Researcher: This site on an anti-sigma factor antagonist mixes acids, arginines and hydrophobic side chains across helices and loops. An antibody Fv has to accommodate all of them, paying for the water it strips from each charged group.

The target sequence is: MPRPAEHPSDRDGEGDEERGGLHVVTGREGATRVVTVTGELDHDTGDVLRRALALPADEGPEDEGLERIVVDLTGLRFCDSTGLNILLRTRLDAETAGLRMELAGPRPVVARLFALTGVDGVLRIHPDLGAALRAPRPVADAPPSDGD

The starting Fv is: VH: EVQLQQSGPELVQPGASVKISCKTSGYISKYDPIHWVKQSHGKSLEWIGGIVPGTDKTSYKQSFKDKATLTVDKSSSTAYMELNSLTSEDSAVYYCATQKLAYWGQGTLVTVSA VL: DILLTQSPAILSVSPGERVSFSCRASQSIDDYLHWFQQRINGSPRLLIEYAKSLASGIPSRFSGSGSGTDFTLTINSVESEDIADYYCQQDFSYPYTFGSGTKLEIK

Structure prediction before any mutation:
Amino acid sequence: MPRPAEHPSDRDGEGDEERGGLHVVTGREGATRVVTVTGELDHDTGDVLRRALALPADEGPEDEGLERIVVDLTGLRFCDSTGLNILLRTRLDAETAGLRMELAGPRPVVARLFALTGVDGVLRIHPDLGAALRAPRPVADAPPSDGD
Amino acid sequence: EVQLQQSGPELVQPGASVKISCKTSGYISKYDPIHWVKQSHGKSLEWIGGIVPGTDKTSYKQSFKDKATLTVDKSSSTAYMELNSLTSEDSAVYYCATQKLAYWGQGTLVTVSA
Amino acid sequence: DILLTQSPAILSVSPGERVSFSCRASQSIDDYLHWFQQRINGSPRLLIEYAKSLASGIPSRFSGSGSGTDFTLTINSVESEDIADYYCQQDFSYPYTFGSGTKLEIK
């Protein structure tokens, strides 16, 4: 039974300290869904992330909706091909739904996997969550013009 | 929990068109696709396509691209599938489903008279 | 398109027996394989998602295993309400595809 994220402190204050475990907390900051991932992401733990990254529940007809999903990876110690496929599939699903998907804070071992596989060429990666939340709109592949 | 209520059975003649509705008991999510699935008598399930309500973006299995048209009316929380140029091979039960096929309508039987 | 091959077409077992359903994909789909039950006159019902995760409200006698190309659904003690057709389905890539189904009969 997943608990809804009410507040960062609603967690018991500990990250996922067990080998092979994965802990995922979801929240919302304005038009951004924030998904915070801690632990190890592999074949045995991937379903937790898939459920958390399922395209977000609509808050109702009055909600203007989300503009993006940011996955905070600062607590992620390991990621295999299952984790990579989950992130890439979610990007495609989000794009179809009119959302951006961005990553924040991958540790060096995970960042090297992203570079080797080309993920950093298709997903915007911020140095940390704070940087992601402060970034206004991406100036991604826009033509080089003065009027960005 | 989402509940999907589909329109009733259709008996139609070859060459005609039919439009099947799929109404949610609650609010249609602008993010979750509404999928449509065909099941001919004694045969397996076949995915037809899906539509994202917030963007109206559609995806179709190639064999259905000229057969089916998917639309959605967010104000009435209703998705539609229109099947054109009906033949006996289109006789089947048609389902709508959402949330990665976790929730299904009750099915709509379409019978194309010979 | 990714072909899902289910075998056998029909399983006949006695109540309380353990039964397994096979699904084989024409290419690796990692664990993007889901299992559905369809009772006579009913809509499909999700049993297992992502090869082995039990869907909400599904009895624990159902379990799934496998990854890549070979997948198995197991009922560890068959009950009479389990009489149904069982389908595997993949959402690794479009178009989504289903297996041809396995009919479970109770002797």
């Amino acid at each position: 039974m997943p608990r809804p994220a009410e507040h960062p402190s609603d967690r018991d204050g500990e990250g996922d300290e067990e080998r092979g475990g994965l802990h995922v907390v979801t929240g919302r900051e304005g038009a951004t869904r924030v998904v915070t991932v801690t632990g190890e992401l592999d074949h045995d733990t991937g379903d937790v992330l898939r459920r958390a990254l399922a395209l977000p529940a609509d808050e109702g007809p009055e909600d203007e909706g989300l503009e993006r999903i940011v996955v905070d990876l600062t607590g992620l110690r390991f990621c295999d091909s299952t984790g990579l496929n989950i992130l890439l599939r979610t990007r495609l699903d989000a794009e179809t739904a009119g959302l951006r998907m961005e990553l924040a804070g991958p540790r060096p071992v995970v960042a090297r996997l992203f570079a080797l596989t080309g993920v950093d060429g298709v997903l915007r990666i911020h140095p940390d969550l704070g940087a992601a939340l402060r970034a206004p709109r991406p100036v991604a592949d826009a033509p080089p013009s003065d009027g960005d | 929990e989402v509940q999907l209520q589909q329109s009733g059975p259709e008996l139609v003649q070859p060459g005609a068109s039919v439009k099947i509705s799929c109404k949610t008991s609650g609010y249609i999510s602008k993010y979750d696709p509404i999928h449509w699935v065909k099941q001919s008598h004694g045969k397996s399930l076949e995915w037809i396509g899906g539509i994202v309500p917030g963007t109206d973006k559609t995806s179709y299995k190639q064999s259905f691209k000229d057969k089916a048209t998917l639309t959605v009316d967010k104000s009435s929380s209703t998705a539609y599938m229109e099947l054109n140029s009906l033949t006996s091979e289109d006789s089947a039960v048609y389902y709508c489903a959402t949330q990665k096929l976790a929730y299904w309508g009750q099915g709509t039987l379409v019978t194309v008279s010979a | 398109d990714i072909l899902l091959t289910q075998s056998p077409a029909i399983l006949s077992v006695s109540p309380g027996e353990r039964v397994s359903f096979s699904c084989r994909a024409s290419q690796s789909i990692d664990d993007y394989l889901h299992w559905f039950q369809q009772r006579i006159n009913g809509s499909p019902r999700l049993l297992i998602e992502y090869a082995k995760s039990l869907a909400s409200g599904i009895p624990s006698r159902f379990s799934g295993s496998g990854s890549g190309t070979d997948f198995t659904l197991t009922i560890n003690s068959v009950e009479s309400e389990d009489i149904a057709d069982y389908y595997c389905q993949q959402d690794f890539s479009y178009p989504y595809t289903f297996g041809s189904g396995t009919k479970l009969e109770i002797k």

Modeller: All structures and binding effects here are inferred by computation, not observed. Numbering runs sequentially along each chain. Binder residues carry VH or VL, and the rest are the target's. Each step is compared with the reference, the best design so far.

Researcher: Following VL D31L, in CDR-L1, how does the binder compare with the start?

Modeller: It is predicted to bind worse. VL Asp31 lies against His43 and forms a salt bridge with Arg50. The leucine variant has no reliable pose, so the cause is unclear, and we keep the start.

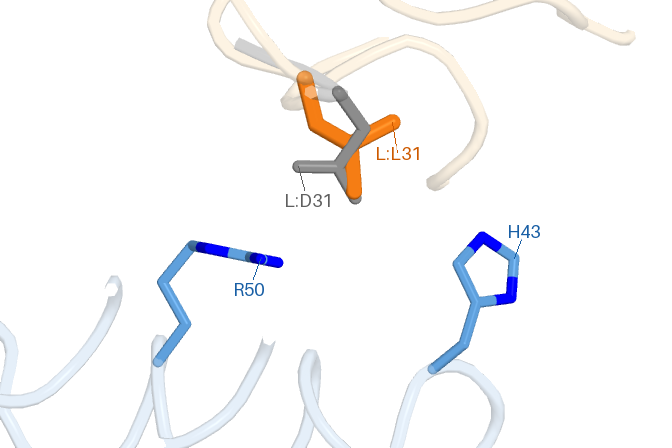
VL D31L near His43 and Arg50, with the old side chain gray, the new one orange and target residues blue. In every panel, a dashed line is a polar contact in that particular model; the description keeps to bonds found in a majority of the models.

Researcher: Does binding rise after VH Y27I, in CDR-H1?

Modeller: No, it is predicted to fall. VH Tyr27 rests on Gly60 and Pro61, and with isoleucine the placement becomes uncertain. A flat ring may suit that stretch better than a branched chain.

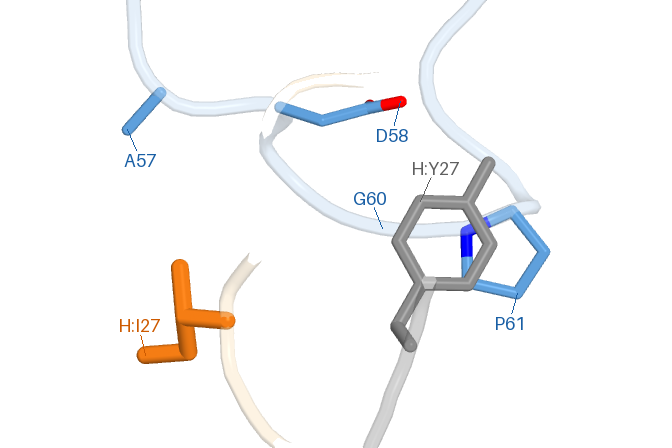
VH Y27I, laid onto the earlier design's pose, near Ala57, Asp58, Gly60 and Pro61.

Researcher: What affinity change is expected for VL D91P, in CDR-L3?

Modeller: A decrease. The backbone of VL Asp91 hydrogen-bonds to Arg89. Proline restricts backbone geometry and removes the acid, either of which could matter, but there is no dependable structure to check.

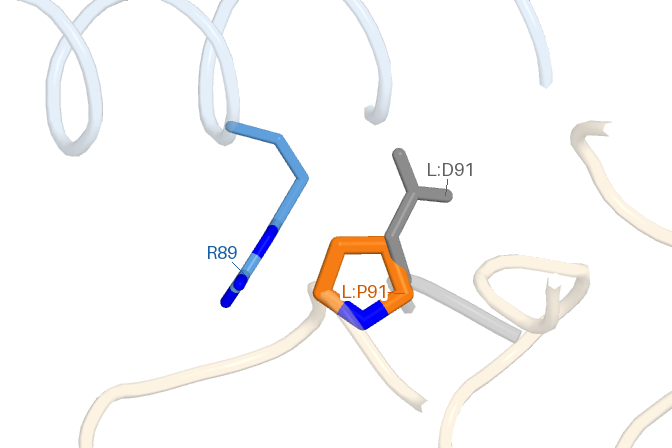
VL D91P beside Arg89.

Researcher: How does VH K57L, in CDR-H2, compare with the reference?

Modeller: Its modelled binding is weaker. VH Lys57 leans on Thr96, while the leucine variant settles into no clear pose. Leucine could make a similar nonpolar contact, so the contacts don't explain the loss.

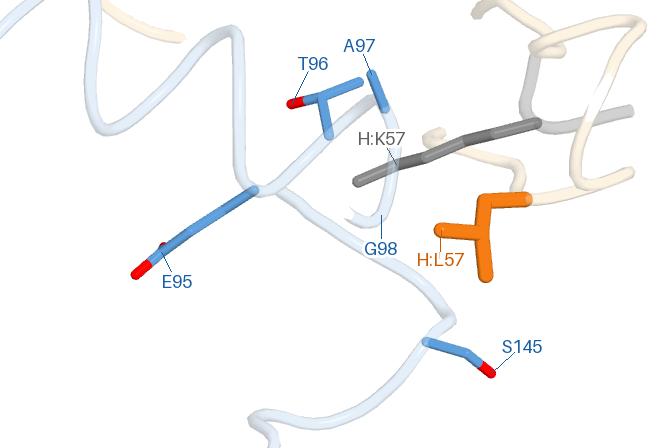
VH K57L near Glu95, Thr96 and Ala97.

Researcher: Does VL D91N raise binding?

Modeller: No, predicted binding falls, and the pose is uncertain. Asparagine is close to aspartate in shape and could in principle keep the backbone bond to Arg89. Since it and proline both remove the acid, I infer that negative charge helps near this arginine. The start remains the reference.

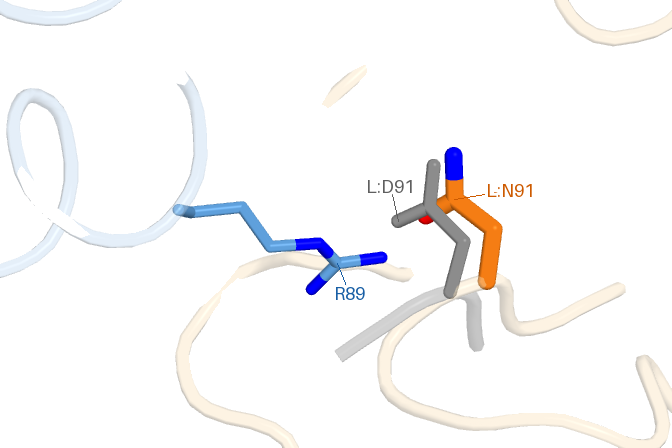
VL D91N beside Arg89.

Researcher: What is the expected affinity change for VH K30R, in CDR-H1?

Modeller: An increase, so it becomes the reference. VH Lys30 touches Asp58 and hydrogen-bonds to the Asp63 backbone. Arginine keeps that bond, adds a salt bridge and a backbone hydrogen bond with Asp58, and reaches the Gly60 backbone. Its broad guanidinium group probably suits this acidic stretch. The gain comes although VH Lys57 leaves Thr96 and VL Asp31 now sits near the like-charged Asp47.

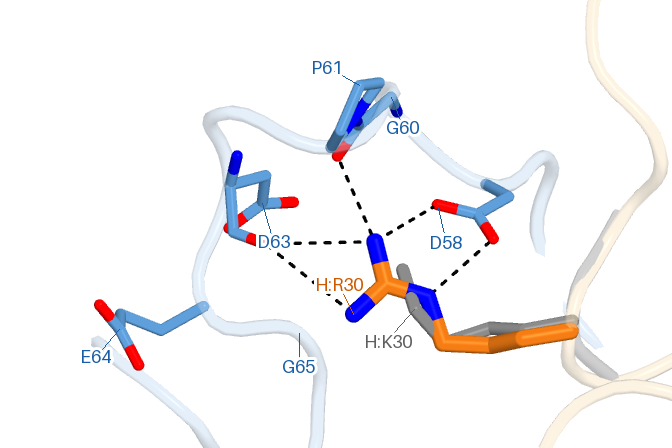
VH K30R near Asp58, Gly60, Asp63 and Glu64.

Researcher: How does the binder fare with VH R30Q and, in CDR-L3, VL S93T together?

Modeller: It is predicted to bind far worse, with no trustworthy pose. Glutamine cannot form the salt bridge that VH Arg30 makes with Asp58, whereas VL Ser93 only grazes Arg89. The lost charge is a plausible cause, but the two changes aren't separated. Neither is kept.

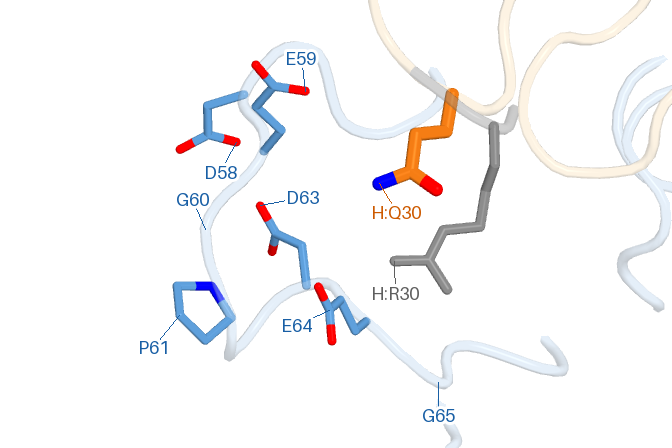
VH R30Q near Asp58, Glu59, Gly60 and Asp63.

Researcher: Does binding rise with VH G54L, in CDR-H2?

Modeller: No, the prediction is a steep fall. VH Gly54 has no lasting target contact and the variant cannot be placed reliably, so contacts offer no explanation. Glycine may permit a turn that leucine strains.

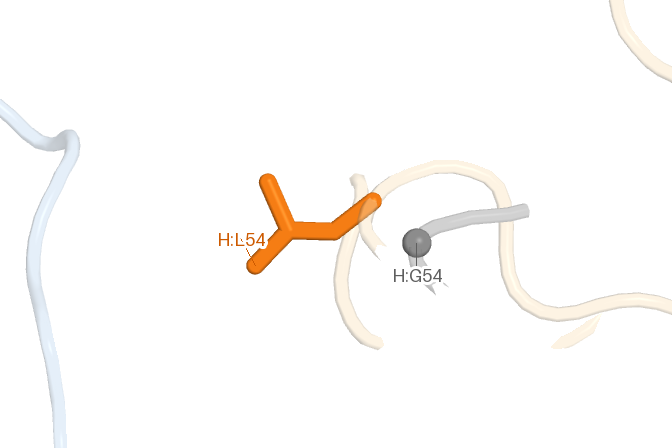
VH G54L, with no target residue close enough to be drawn.

Researcher: What affinity change is expected for VL D31W?

Modeller: A decrease, so VH K30R alone still stands. Tryptophan removes both the possible repulsion from Asp47 and the salt bridge with Arg50, and yields no convincing pose. Like leucine, it may be too bulky here.

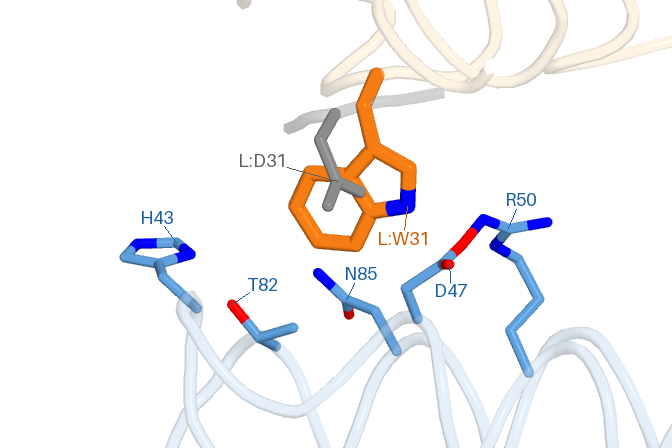
VL D31W near His43, Asp47, Arg50, Thr82 and Asn85.

Researcher: Following VH D32Y, in CDR-H1, how does binding compare?

Modeller: It is predicted to be better, and the change carries forward. VH Asp32 only brushes Leu55, whereas tyrosine lies against Leu55 and Ala57 and hydrogen-bonds to the Leu55 backbone. A ring with a polar tip likely suits this nonpolar patch better than an acid. Nearby, VH Ser29 engages Ala57 and the Pro56 backbone, and VH Tyr31 hydrogen-bonds to Glu59, though VL Phe92 loses its backbone bond to Arg89.

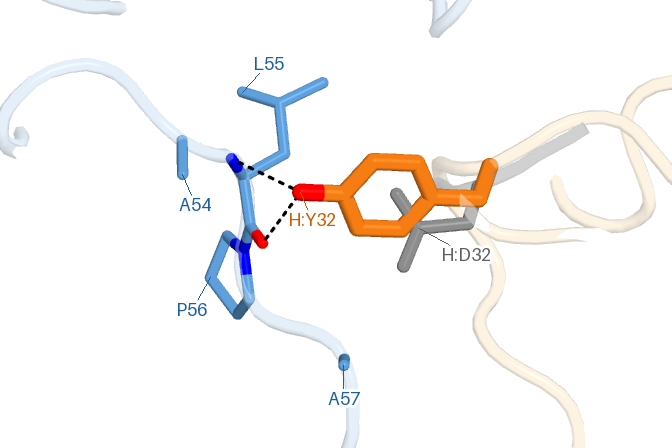
VH D32Y near Ala54, Leu55, Pro56 and Ala57.

Researcher: Does binding rise after VH I28T, in CDR-H1, with VL S53N, in CDR-L2?

Modeller: Yes, it rises in the prediction, and both join the reference. VH Ile28 has no persistent contact, and threonine only skims Ala57 and Glu59. VL Asn53 hydrogen-bonds to Asp47, just as serine does. Elsewhere, VH Tyr27 shifts from Gly60 and Pro61 to Asp58, VH Thr55 engages Thr96 and Ala97, and VH Arg30 loses a salt bridge with Glu59. These trades give no clear reason for the gain, and neither change can be credited alone.

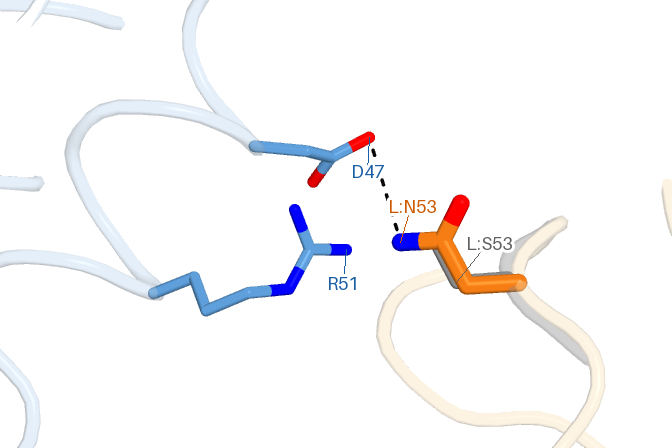
VL S53N near Asp47 and Arg51.

Researcher: What is the expected effect of VH Y31K, in CDR-H1?

Modeller: A large drop in affinity, so the tyrosine stays. VH Tyr31 nestles among Leu55, Pro56, Ala97 and Leu99. Lysine keeps only Ala97 and Leu99, and VH Thr55 loses its hold on Thr96 and Ala97. The ring appears to span a hydrophobic patch that a slender, charged chain covers poorly.

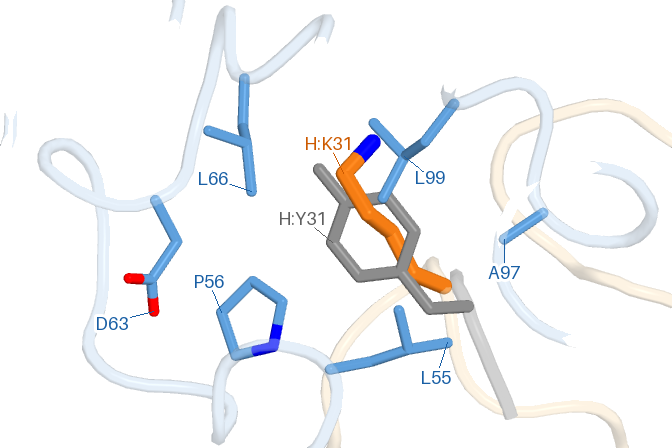
VH Y31K among Leu55, Pro56, Ala97 and Leu99.

Researcher: How does VL D31P compare with the reference?

Modeller: It is predicted to bind better and becomes the reference. Proline gives up the Arg50 salt bridge, removes the charge near Asp47 and sits against Ile86. VL Ser28 and the VL Asp30 backbone gain hydrogen bonds to Asn85, and VH Arg30 regains Glu59, while VH Tyr32 releases Ala57 and VH Thr55 releases Thr96 and Ala97. Leucine and tryptophan also removed the acid, albeit in earlier designs, so I suspect proline's compact shape and rigid backbone are what help.

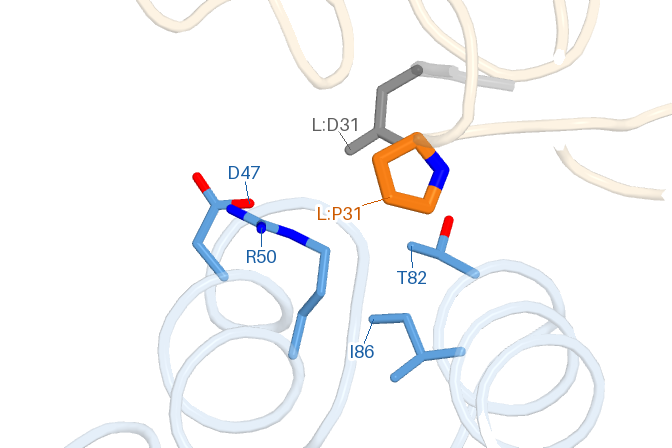
VL D31P near Asp47, Arg50, Thr82 and Ile86.

Researcher: Does binding rise after VL Y32A, in CDR-L1?

Modeller: No, it is expected to fall, so the change is dropped. VL Tyr32 contacts Arg50, Asn85, Ile86 and Arg89, and alanine holds none of them. VL Phe92 also loses Arg89. VH Tyr32 recovers Ala57, and VH Lys100 gains a salt bridge with Asp93 while nearing the like-charged Arg89, but this apparently cannot replace the ring.

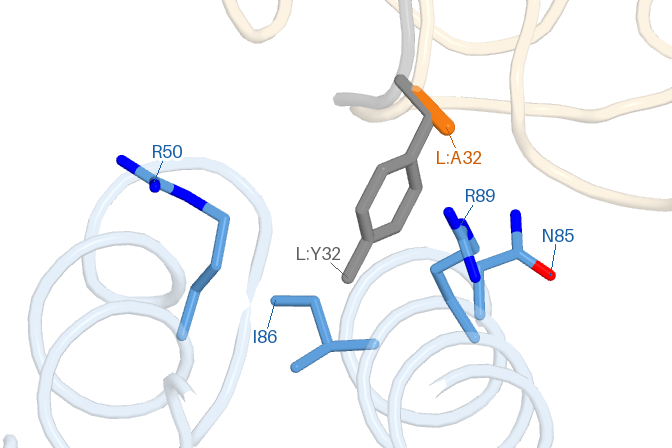
VL Y32A near Arg50, Asn85, Ile86 and Arg89.

Researcher: Which design is best overall?

Modeller: The one with VH I28T, K30R and D32Y, plus VL D31P and S53N. It is predicted to bind far better than the start, with a confidently modelled interface.

Its sequence is: VH: EVQLQQSGPELVQPGASVKISCKTSGYTSRYYPIHWVKQSHGKSLEWIGGIVPGTDKTSYKQSFKDKATLTVDKSSSTAYMELNSLTSEDSAVYYCATQKLAYWGQGTLVTVSA VL: DILLTQSPAILSVSPGERVSFSCRASQSIDPYLHWFQQRINGSPRLLIEYAKNLASGIPSRFSGSGSGTDFTLTINSVESEDIADYYCQQDFSYPYTFGSGTKLEIK

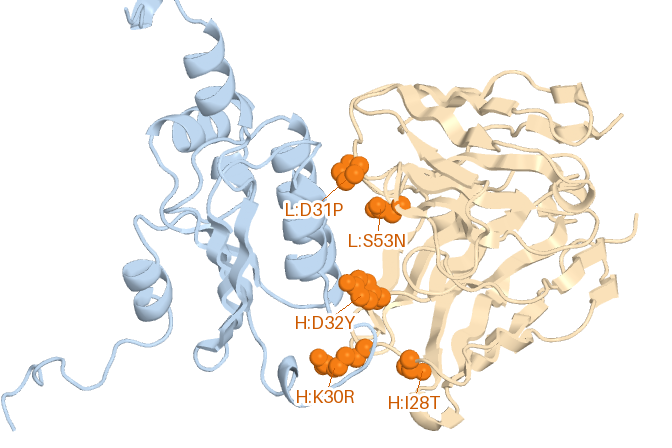
The final complex, with the target pale blue, the binder pale orange and side chains that differ from the start as orange spheres.

Researcher: What does this target want from a binder?

Modeller: In VH, the predictions favor arginine at 30 for the acidic loop around Asp58 and Glu59, and tyrosines at 31 and 32 for the nonpolar patch around Leu55. In VL, they favor proline at 31 against Ile86, tyrosine at 32 between Arg50 and Arg89, and aspartate at 91 near Arg89. VH Thr28 and VL Asn53 are supported only as a pair.

They disfavor lysine at VH 31, large hydrophobic side chains at VL 31, and stripping the ring from VL 32. They also favor keeping VH Tyr27, Gly54 and Lys57, although the replacements tried give uncertain poses and the reasons remain tentative.